# Changing a minibinder's side chains against a ribonuclease regulator domain

The target is a Regulator of ribonuclease activity B domain-containing protein from Alphaproteobacteria.

Target sequence: MAPPRISGVDPVRLAEEMAADEEVLAELAANGDIAALARPIDVHFKGPRAAIEALADAAEGLGFDFIDFGEFEDGDWAADLQVESAVTREALRGLITRALEIEISHGVEFDGWGCEAETGA

Starting binder: MPRRLVRRIRLRSPNVTGKPYLYGSPEPTLHVTPDPEDPDVVLVELYAYDDDERTLQRVIRRLKRRYGPDAEIEVEEVEQ

A model of the two together, with the target as the first chain:
């Protein structure tokens, strides 16, 4: 029997993230993006060194490609991950939900996502 | 209150692909577009609630990761 999830994502926080991303989705579309096509999505986290190192070690098991980790000049640490995904609102909701779950389970801060426009060309 | 444009960044690198790149959520938002007159250059618009140096340094780190450590970066504040 699997243990229950330790925490649930705050639906208000998720809705705020999705609303804030609408401008990014609109700009992708203005650049010819086809939302349903999968593309590499960069996903970034920041936080204390120990938490970021643990996340970097766990990334592959969480379904992300590990790219790098390192220190920012301000003393915080970053984990740079990547995953193949569409950017339909449904896919993005899933991705943001996973990122917010990682915040809770690893004691880190989700620090954004990014991708190139995917035009199919 | 919506994010505002706080910095413009001009980046030159041989690793520029000529494709737009968008970055968002939770903060900050970046719009990266190729310079129509220079294939090695992208123009980066940084949108944030506040213009602070920590945010800029995180952005620069991400840009150098994406375009290479030797990317030539010129940063300007948005007037006002």
């Amino acid at each position: 029997m699997a243990p229950p999830r330790i925490s649930g994502v705050d639906p208000v926080r998720l809705a705020e993230e999705m609303a804030a991303d609408e401008e990014v989705l609109a700009e992708l579309a203005a650049n010819g993006d086809i939302a349903a096509l999968a593309r590499p999505i960069d996903v970034h986290f920041k936080g204390p060194r120990a938490a970021i190192e643990a996340l970097a070690d766990a990334a592959e098991g969480l379904g992300f490609d590990f790219i790098d980790f390192g220190e920012f000049e301000d003393g915080d640490w970053a984990a740079d991950l990547q995953v193949e995904s569409a950017v339909t609102r449904e896919a993005l909701r899933g991705l943001i939900t996973r990122a917010l779950e990682i915040e809770i389970s690893h004691g880190v801060e989700f620090d954004g996502w990014g991708c190139e426009a995917e035009t199919g060309a | 209150m919506p994010r505002r444009l706080v910095r413009r960044i001009r980046l030159r690198s041989p690793n520029v692909t000529g494709k737009p790149y968008l970055y968002g959520s939770p903060e900050p938002t970046l719009h990266v577009t190729p310079d129509p007159e220079d294939p090695d250059v992208v123009l980066v618009e940084l949108y944030a609630y506040d213009d602070d140096e920590r945010t800029l340094q995180r952005v620069i780190r991400r840009l150098k990761r994406r375009y290479g450590p030797d990317a030539e970066i010129e940063v300007e504040e948005v007037e006002q």

The 80-residue binder lays its second strand alongside a target strand, with backbone hydrogen bonds from Leu22 and Gly24 to target Cys115 and Trp113. Binder Leu22 and His31 also rest against a target helix. Arginines on the binder's first helix form salt bridges with acidic target residues, including Asp42, Asp80 and Asp111.

All structures and binding effects here are computed rather than measured. Each design is compared with the parent sequence, the best one so far.

## Thr17 to Asp, Tyr21 to Gly, Gly24 to Val

This variant is dropped, as it is predicted to bind worse than the parent sequence. Binder positions 17 and 21 lose their hydrogen bonds to target Glu116 and Asp42. The pose shifts, and the new valine pairs with target Cys115 instead of Trp113. The strand appears to slip out of register, though no single change can be blamed.

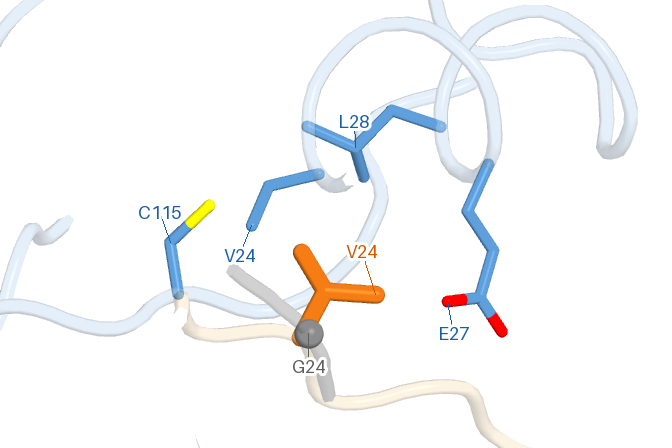
Gly24 to Val, with the old binder laid onto the new pose, the old residue gray, the new one orange, and target Val24, Glu27, Leu28 and Cys115 blue. Dashes in these pictures mark polar contacts in a single prediction; the text goes by what most predictions agree on, which may be fewer bonds.

## Leu22 to Val

If Leu22 to Val is applied, predicted binding stays about flat, and the parent sequence is retained. Valine, a good strand former, keeps leucine's contacts with target Glu27, Leu28 and Cys115 and adds target Val24. Either aliphatic side chain seems to suit this spot.

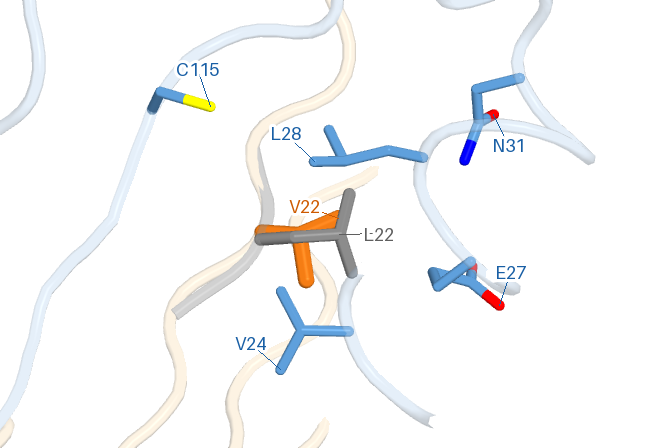
Leu22 to Val beside target Val24, Glu27, Leu28, Asn31 and Cys115.

## Leu22 to Val, His31 to Phe, Asp52 to Ser

With these changes, modelled binding comes out stronger, and all three are carried forward. Binder Val22 now reaches target Val24 and Trp113, and Phe31 adds target Val24 to histidine's contact with Glu27. Binder position 52 makes no steady contact either way. Since the valine alone is neutral, the gain probably needs another change, plausibly phenylalanine extending the nonpolar patch against the target helix.

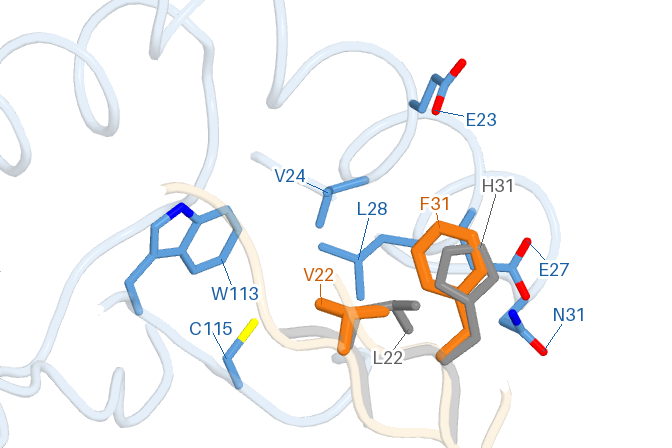
Leu22 to Val and His31 to Phe near target Val24, Glu27, Leu28 and Trp113.

## Tyr21 to Leu, Ser25 to Tyr

In the prediction, this pair renders the binder far less sticky and is discarded. Leu21 cannot make tyrosine's hydrogen bonds to target Asp42 and Gly114. In the binder's loop, Tyr25 leans on target Glu17 and Ala20 but gives up serine's hydrogen bonds to Glu17, Asp21 and Trp113. Either loss of polar anchoring could be responsible.

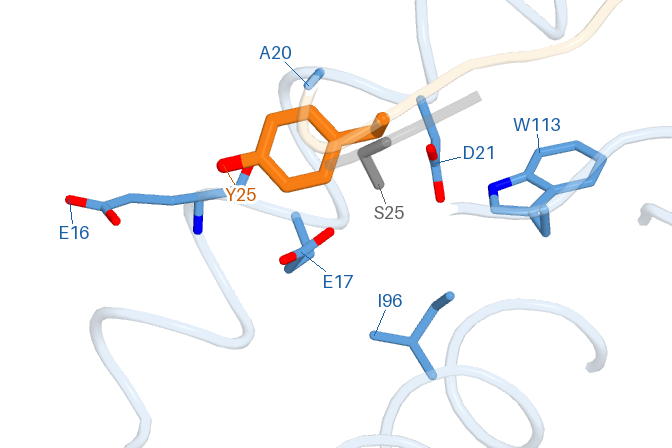
Ser25 to Tyr near target Glu17, Ala20, Asp21 and Trp113.

## Val22 to Glu

Under Val22 to Glu, computed affinity moves downward, so valine stays. The glutamate gains a hydrogen bond to target Asn31 but loses touch with target Val24 and Trp113 and sits close to the target's Glu27. Charge repulsion and poorer nonpolar contact likely outweigh the new bond.

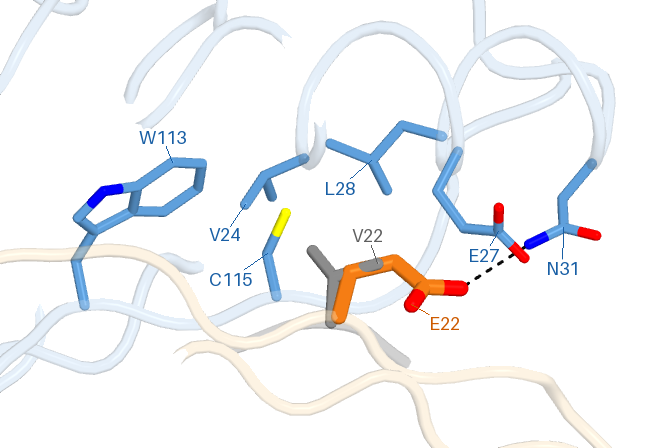
Val22 to Glu among target Val24, Glu27, Leu28, Asn31 and Trp113.

## Arg61 to Glu

The Arg61 to Glu variant is a keeper, predicted to bind better. This helix position stays against target Phe72, but trades a salt bridge with target Asp80 for contact with the like-charged Glu73. The contacts do not explain the gain. One possibility is that glutamate eases the crowding of positive charge on the binder's helix.

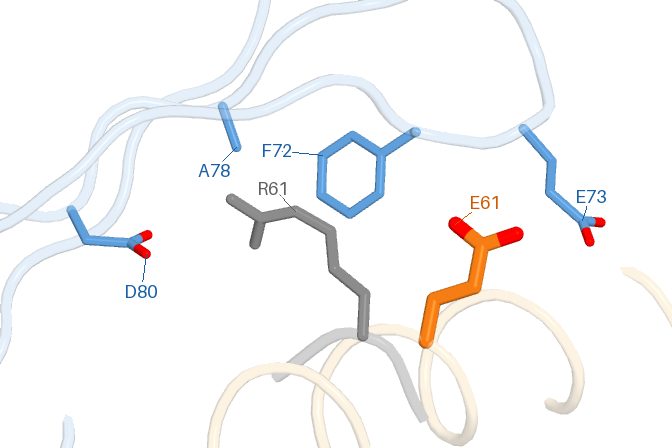
Arg61 to Glu beside target Phe72, Glu73, Ala78 and Asp80.

## Val22 to Leu, Phe31 to Trp

If both changes are applied, binding is expected to fall sharply, and neither is kept. Binder Leu22 exchanges target Trp113 for Glu27, while Trp31 loses target Val24. Leucine and valine performed alike earlier, so tryptophan may be too bulky here, either by itself or next to leucine.

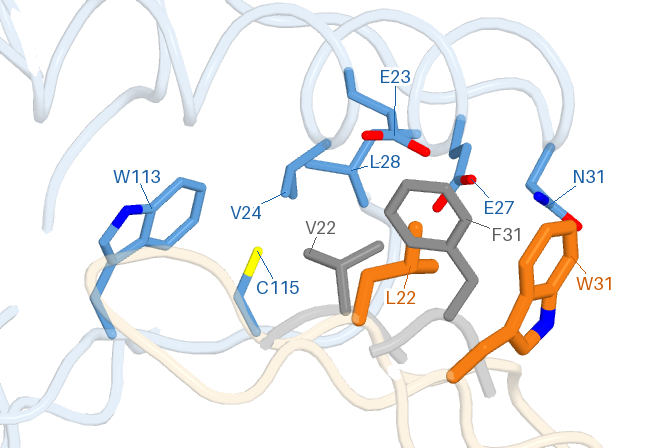
Val22 to Leu and Phe31 to Trp near target Val24, Glu27, Leu28 and Trp113.

## Thr17 to Ser, Val59 to Ala, Val75 to Thr

With these changes, predicted binding comes out stronger, giving a new parent sequence. Binder Ser17 only grazes target Glu116, to which threonine made a hydrogen bond, and positions 59 and 75 have no steady target contact. Salt bridges appear from binder Arg58 to target Glu109 and from binder Glu61 to target Lys46. The benefit may be indirect and cannot be assigned to one change.

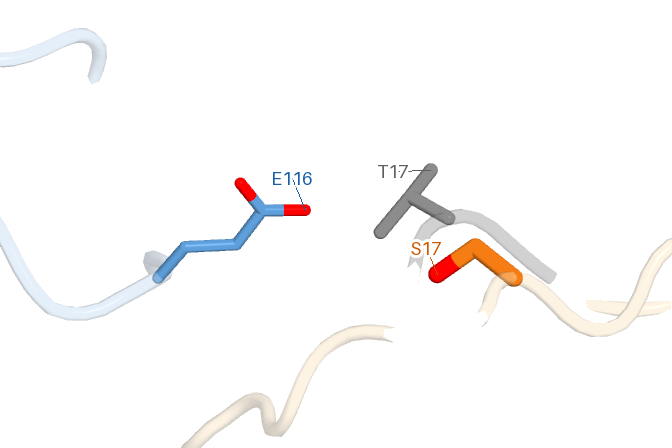
Thr17 to Ser beside target Glu116.

## Val22 to Tyr, Ser25 to Tyr, Arg65 to Phe

Together, these aromatics make the modelled binder much less sticky, and they are set aside. Tyr22 reaches target Asn31 but leaves target Val24, and Tyr25 loses the hydrogen bonds to target Asp21. Phe65 spreads over target Phe69, Gly70 and Phe72 at the cost of the salt bridge to Asp80. Broader contact apparently fails to replace the polar pairings.

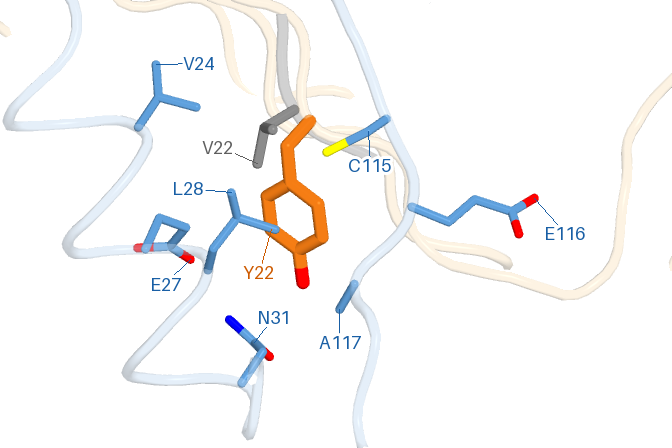
Val22 to Tyr among target Val24, Glu27, Leu28, Asn31 and Cys115.

## Ser13 to Arg, Lys19 to Glu, Pro26 to Gly

Under these loop changes, predicted affinity declines, and the parent sequence stands. Arg13 makes no steady contact, while Glu19 puts an acid where lysine lay against target Glu116. Gly26 swaps proline's contact with target Phe110 for a backbone hydrogen bond to target Glu17. A poorer charge match or a floppier loop could account for the decline.

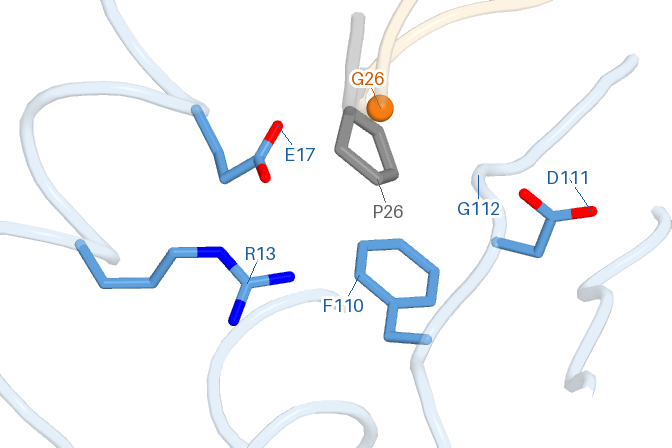
Pro26 to Gly near target Arg13, Glu17, Phe110 and Asp111.

## Pro26 to Lys, Arg65 to Leu

This variant is computed to bind worse and is dropped. Lys26 touches target Glu17 instead of Phe110. Leu65 lies against target His44, Phe72 and Asp80 but cannot form arginine's salt bridge. Binder Ser25 also loses a hydrogen bond to target Asp21, so both the loop and the helix may contribute.

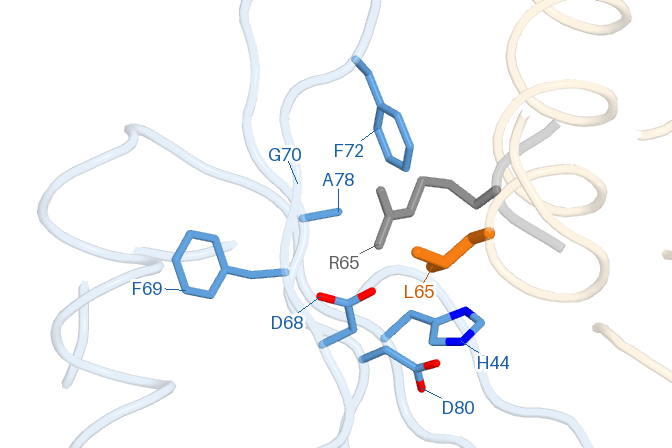
Arg65 to Leu near target His44, Asp68, Phe72 and Asp80.

## Pro20 to Leu, Val22 to Gln, Gly24 to Gln

If these changes are made, predicted binding drops steeply, so none is kept. Leu20 stays against target Asn31, and both glutamines preserve the strand pairing. However, Gln22 brings a polar group to target Val24 and Leu28, and Gln24 puts a side chain among target Ala20, Asp21, Val24 and Trp113. Neighbouring binder Ser25 loses its backbone bond to target Asp21, which suggests crowding.

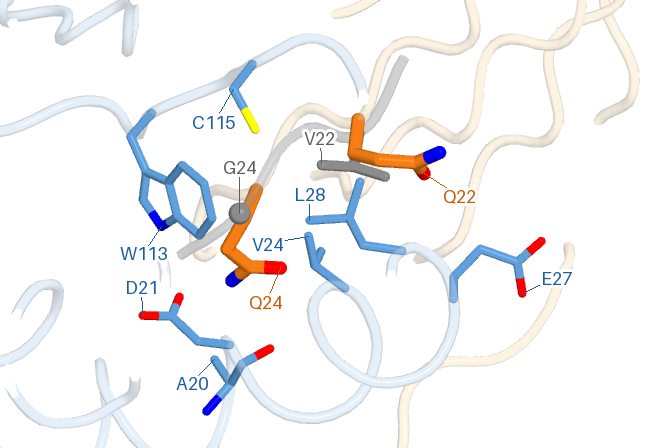
Val22 to Gln and Gly24 to Gln among target Ala20, Asp21, Val24, Leu28 and Trp113.

## Pro28 to Phe, Thr55 to Ile

With this pair, computed binding comes out stronger, and both join the parent sequence. Neither loop position 28 nor helix position 55 steadily touches the target, before or after. Elsewhere, binder Ser17, Pro20 and Tyr23 gain hydrogen bonds to target Glu116, Ala117 and His44, respectively, while some other contacts fade. The changes may subtly adjust how the binder sits.

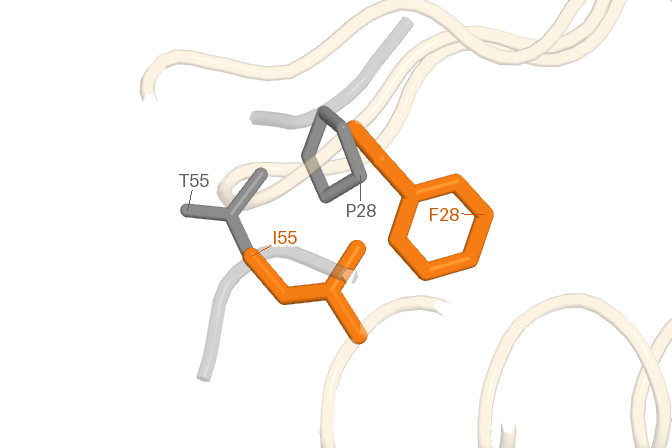
Pro28 to Phe and Thr55 to Ile, with no target residue close enough to draw.

## Arg65 to Phe

On its own, Arg65 to Phe leaves the binder far less sticky in the prediction, so arginine stays. The ring touches a broad patch including target His44, Phe69, Phe72 and Ala78, but the salt bridges to target Asp68 and Asp80 vanish. Covering those acids without a positive partner is the likely cost, and it may also explain part of the earlier loss with Phe65.

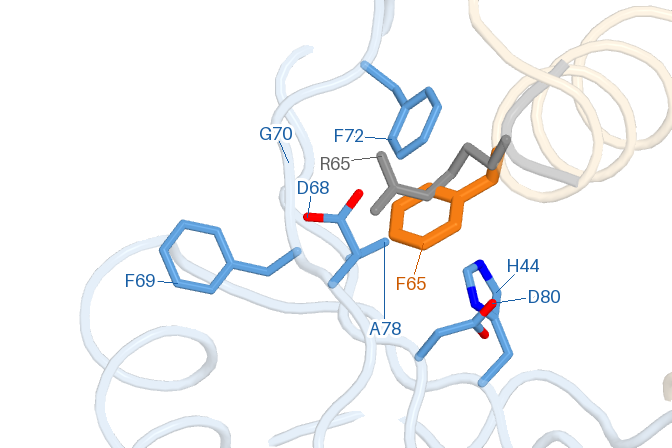
Arg65 to Phe among target His44, Asp68, Phe69, Phe72 and Asp80.

## Tyr21 to Phe, Thr33 to Glu

Under these changes, modelled affinity hardly moves, and the parent sequence is retained. Phe21 loses the hydrogen bond to target Asp42 but still lies along target Gly114, Cys115 and Glu116. Glu33, on the binder's third strand, gains a hydrogen bond to target Asn31 while approaching the target's like-charged Glu27. The ring at 21 may matter more than its hydroxyl, although opposing effects could be cancelling.

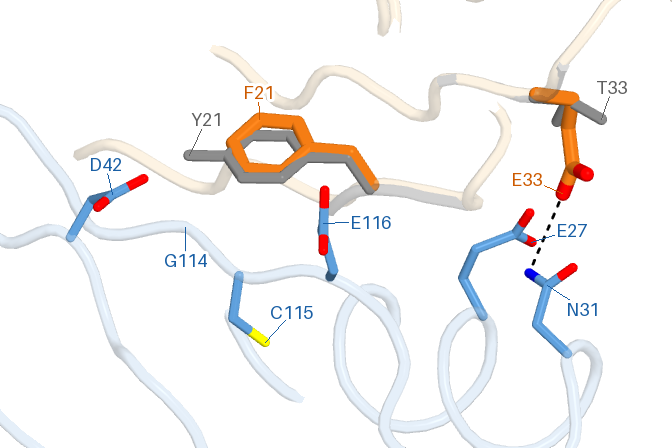
Tyr21 to Phe and Thr33 to Glu near target Glu27, Asn31, Asp42 and Glu116.

## Thr29 to Leu, Glu61 to Arg, Arg65 to Glu

This variant is predicted to bind worse and is discarded. Leu29 picks up target Glu23, and Arg61 touches target Phe72 without recovering its bridge to Asp80. Glu65 replaces the salt bridges to target Asp68 and Asp80 with a like charge near Asp80. That repulsion and the reversal of a favorable change at 61 are both plausible causes.

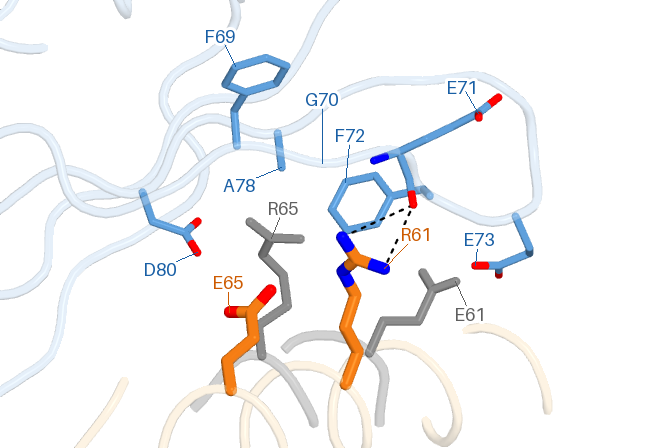
Glu61 to Arg and Arg65 to Glu near target Phe72, Glu73 and Asp80.

## The final design and what the target favors

The best design is the one that adds Pro28 to Phe and Thr55 to Ile. It also carries Thr17 to Ser, Leu22 to Val, His31 to Phe, Asp52 to Ser, Val59 to Ala, Arg61 to Glu and Val75 to Thr. It is predicted to bind far better than the start, with a confidently modelled interface.

Final binder: MPRRLVRRIRLRSPNVSGKPYVYGSPEFTLFVTPDPEDPDVVLVELYAYDDSERILQRAIERLKRRYGPDAEIETEEVEQ

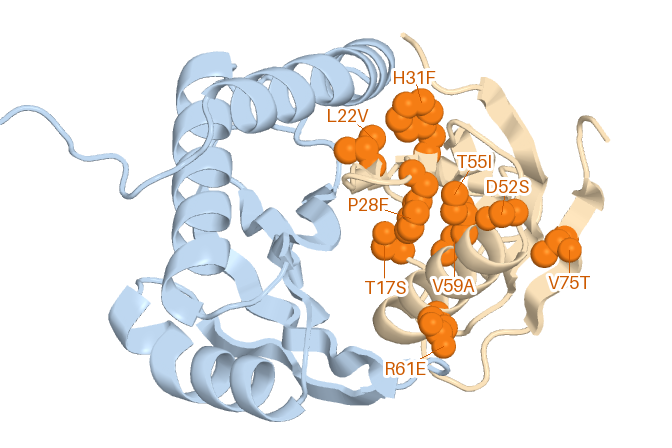
The final complex, with the target pale blue, the binder pale orange and side chains that differ from the start as orange spheres.

The predictions favor a binder strand paired with target Trp113 and Cys115, carrying an aromatic ring at 21, a modest aliphatic side chain at 22 and probably glycine at 24. Binder Tyr23, never varied, sits against target His44. Phenylalanine at 31 appears to suit the patch around target Val24, and designs keeping Ser25 and Pro26 fare better, though these positions were only changed in combination.

On the binder's helix, the predictions favor arginine at 65, facing target Asp68 and Asp80, and glutamate over arginine at 61. The unchanged Arg58, Arg62 and Arg66 supply further salt bridges, and changes away from the interface can also help. The predictions argue against an acid at 22, extra bulk at 24, 25 or 31, and trading the charge at 65 for a larger hydrophobic footprint.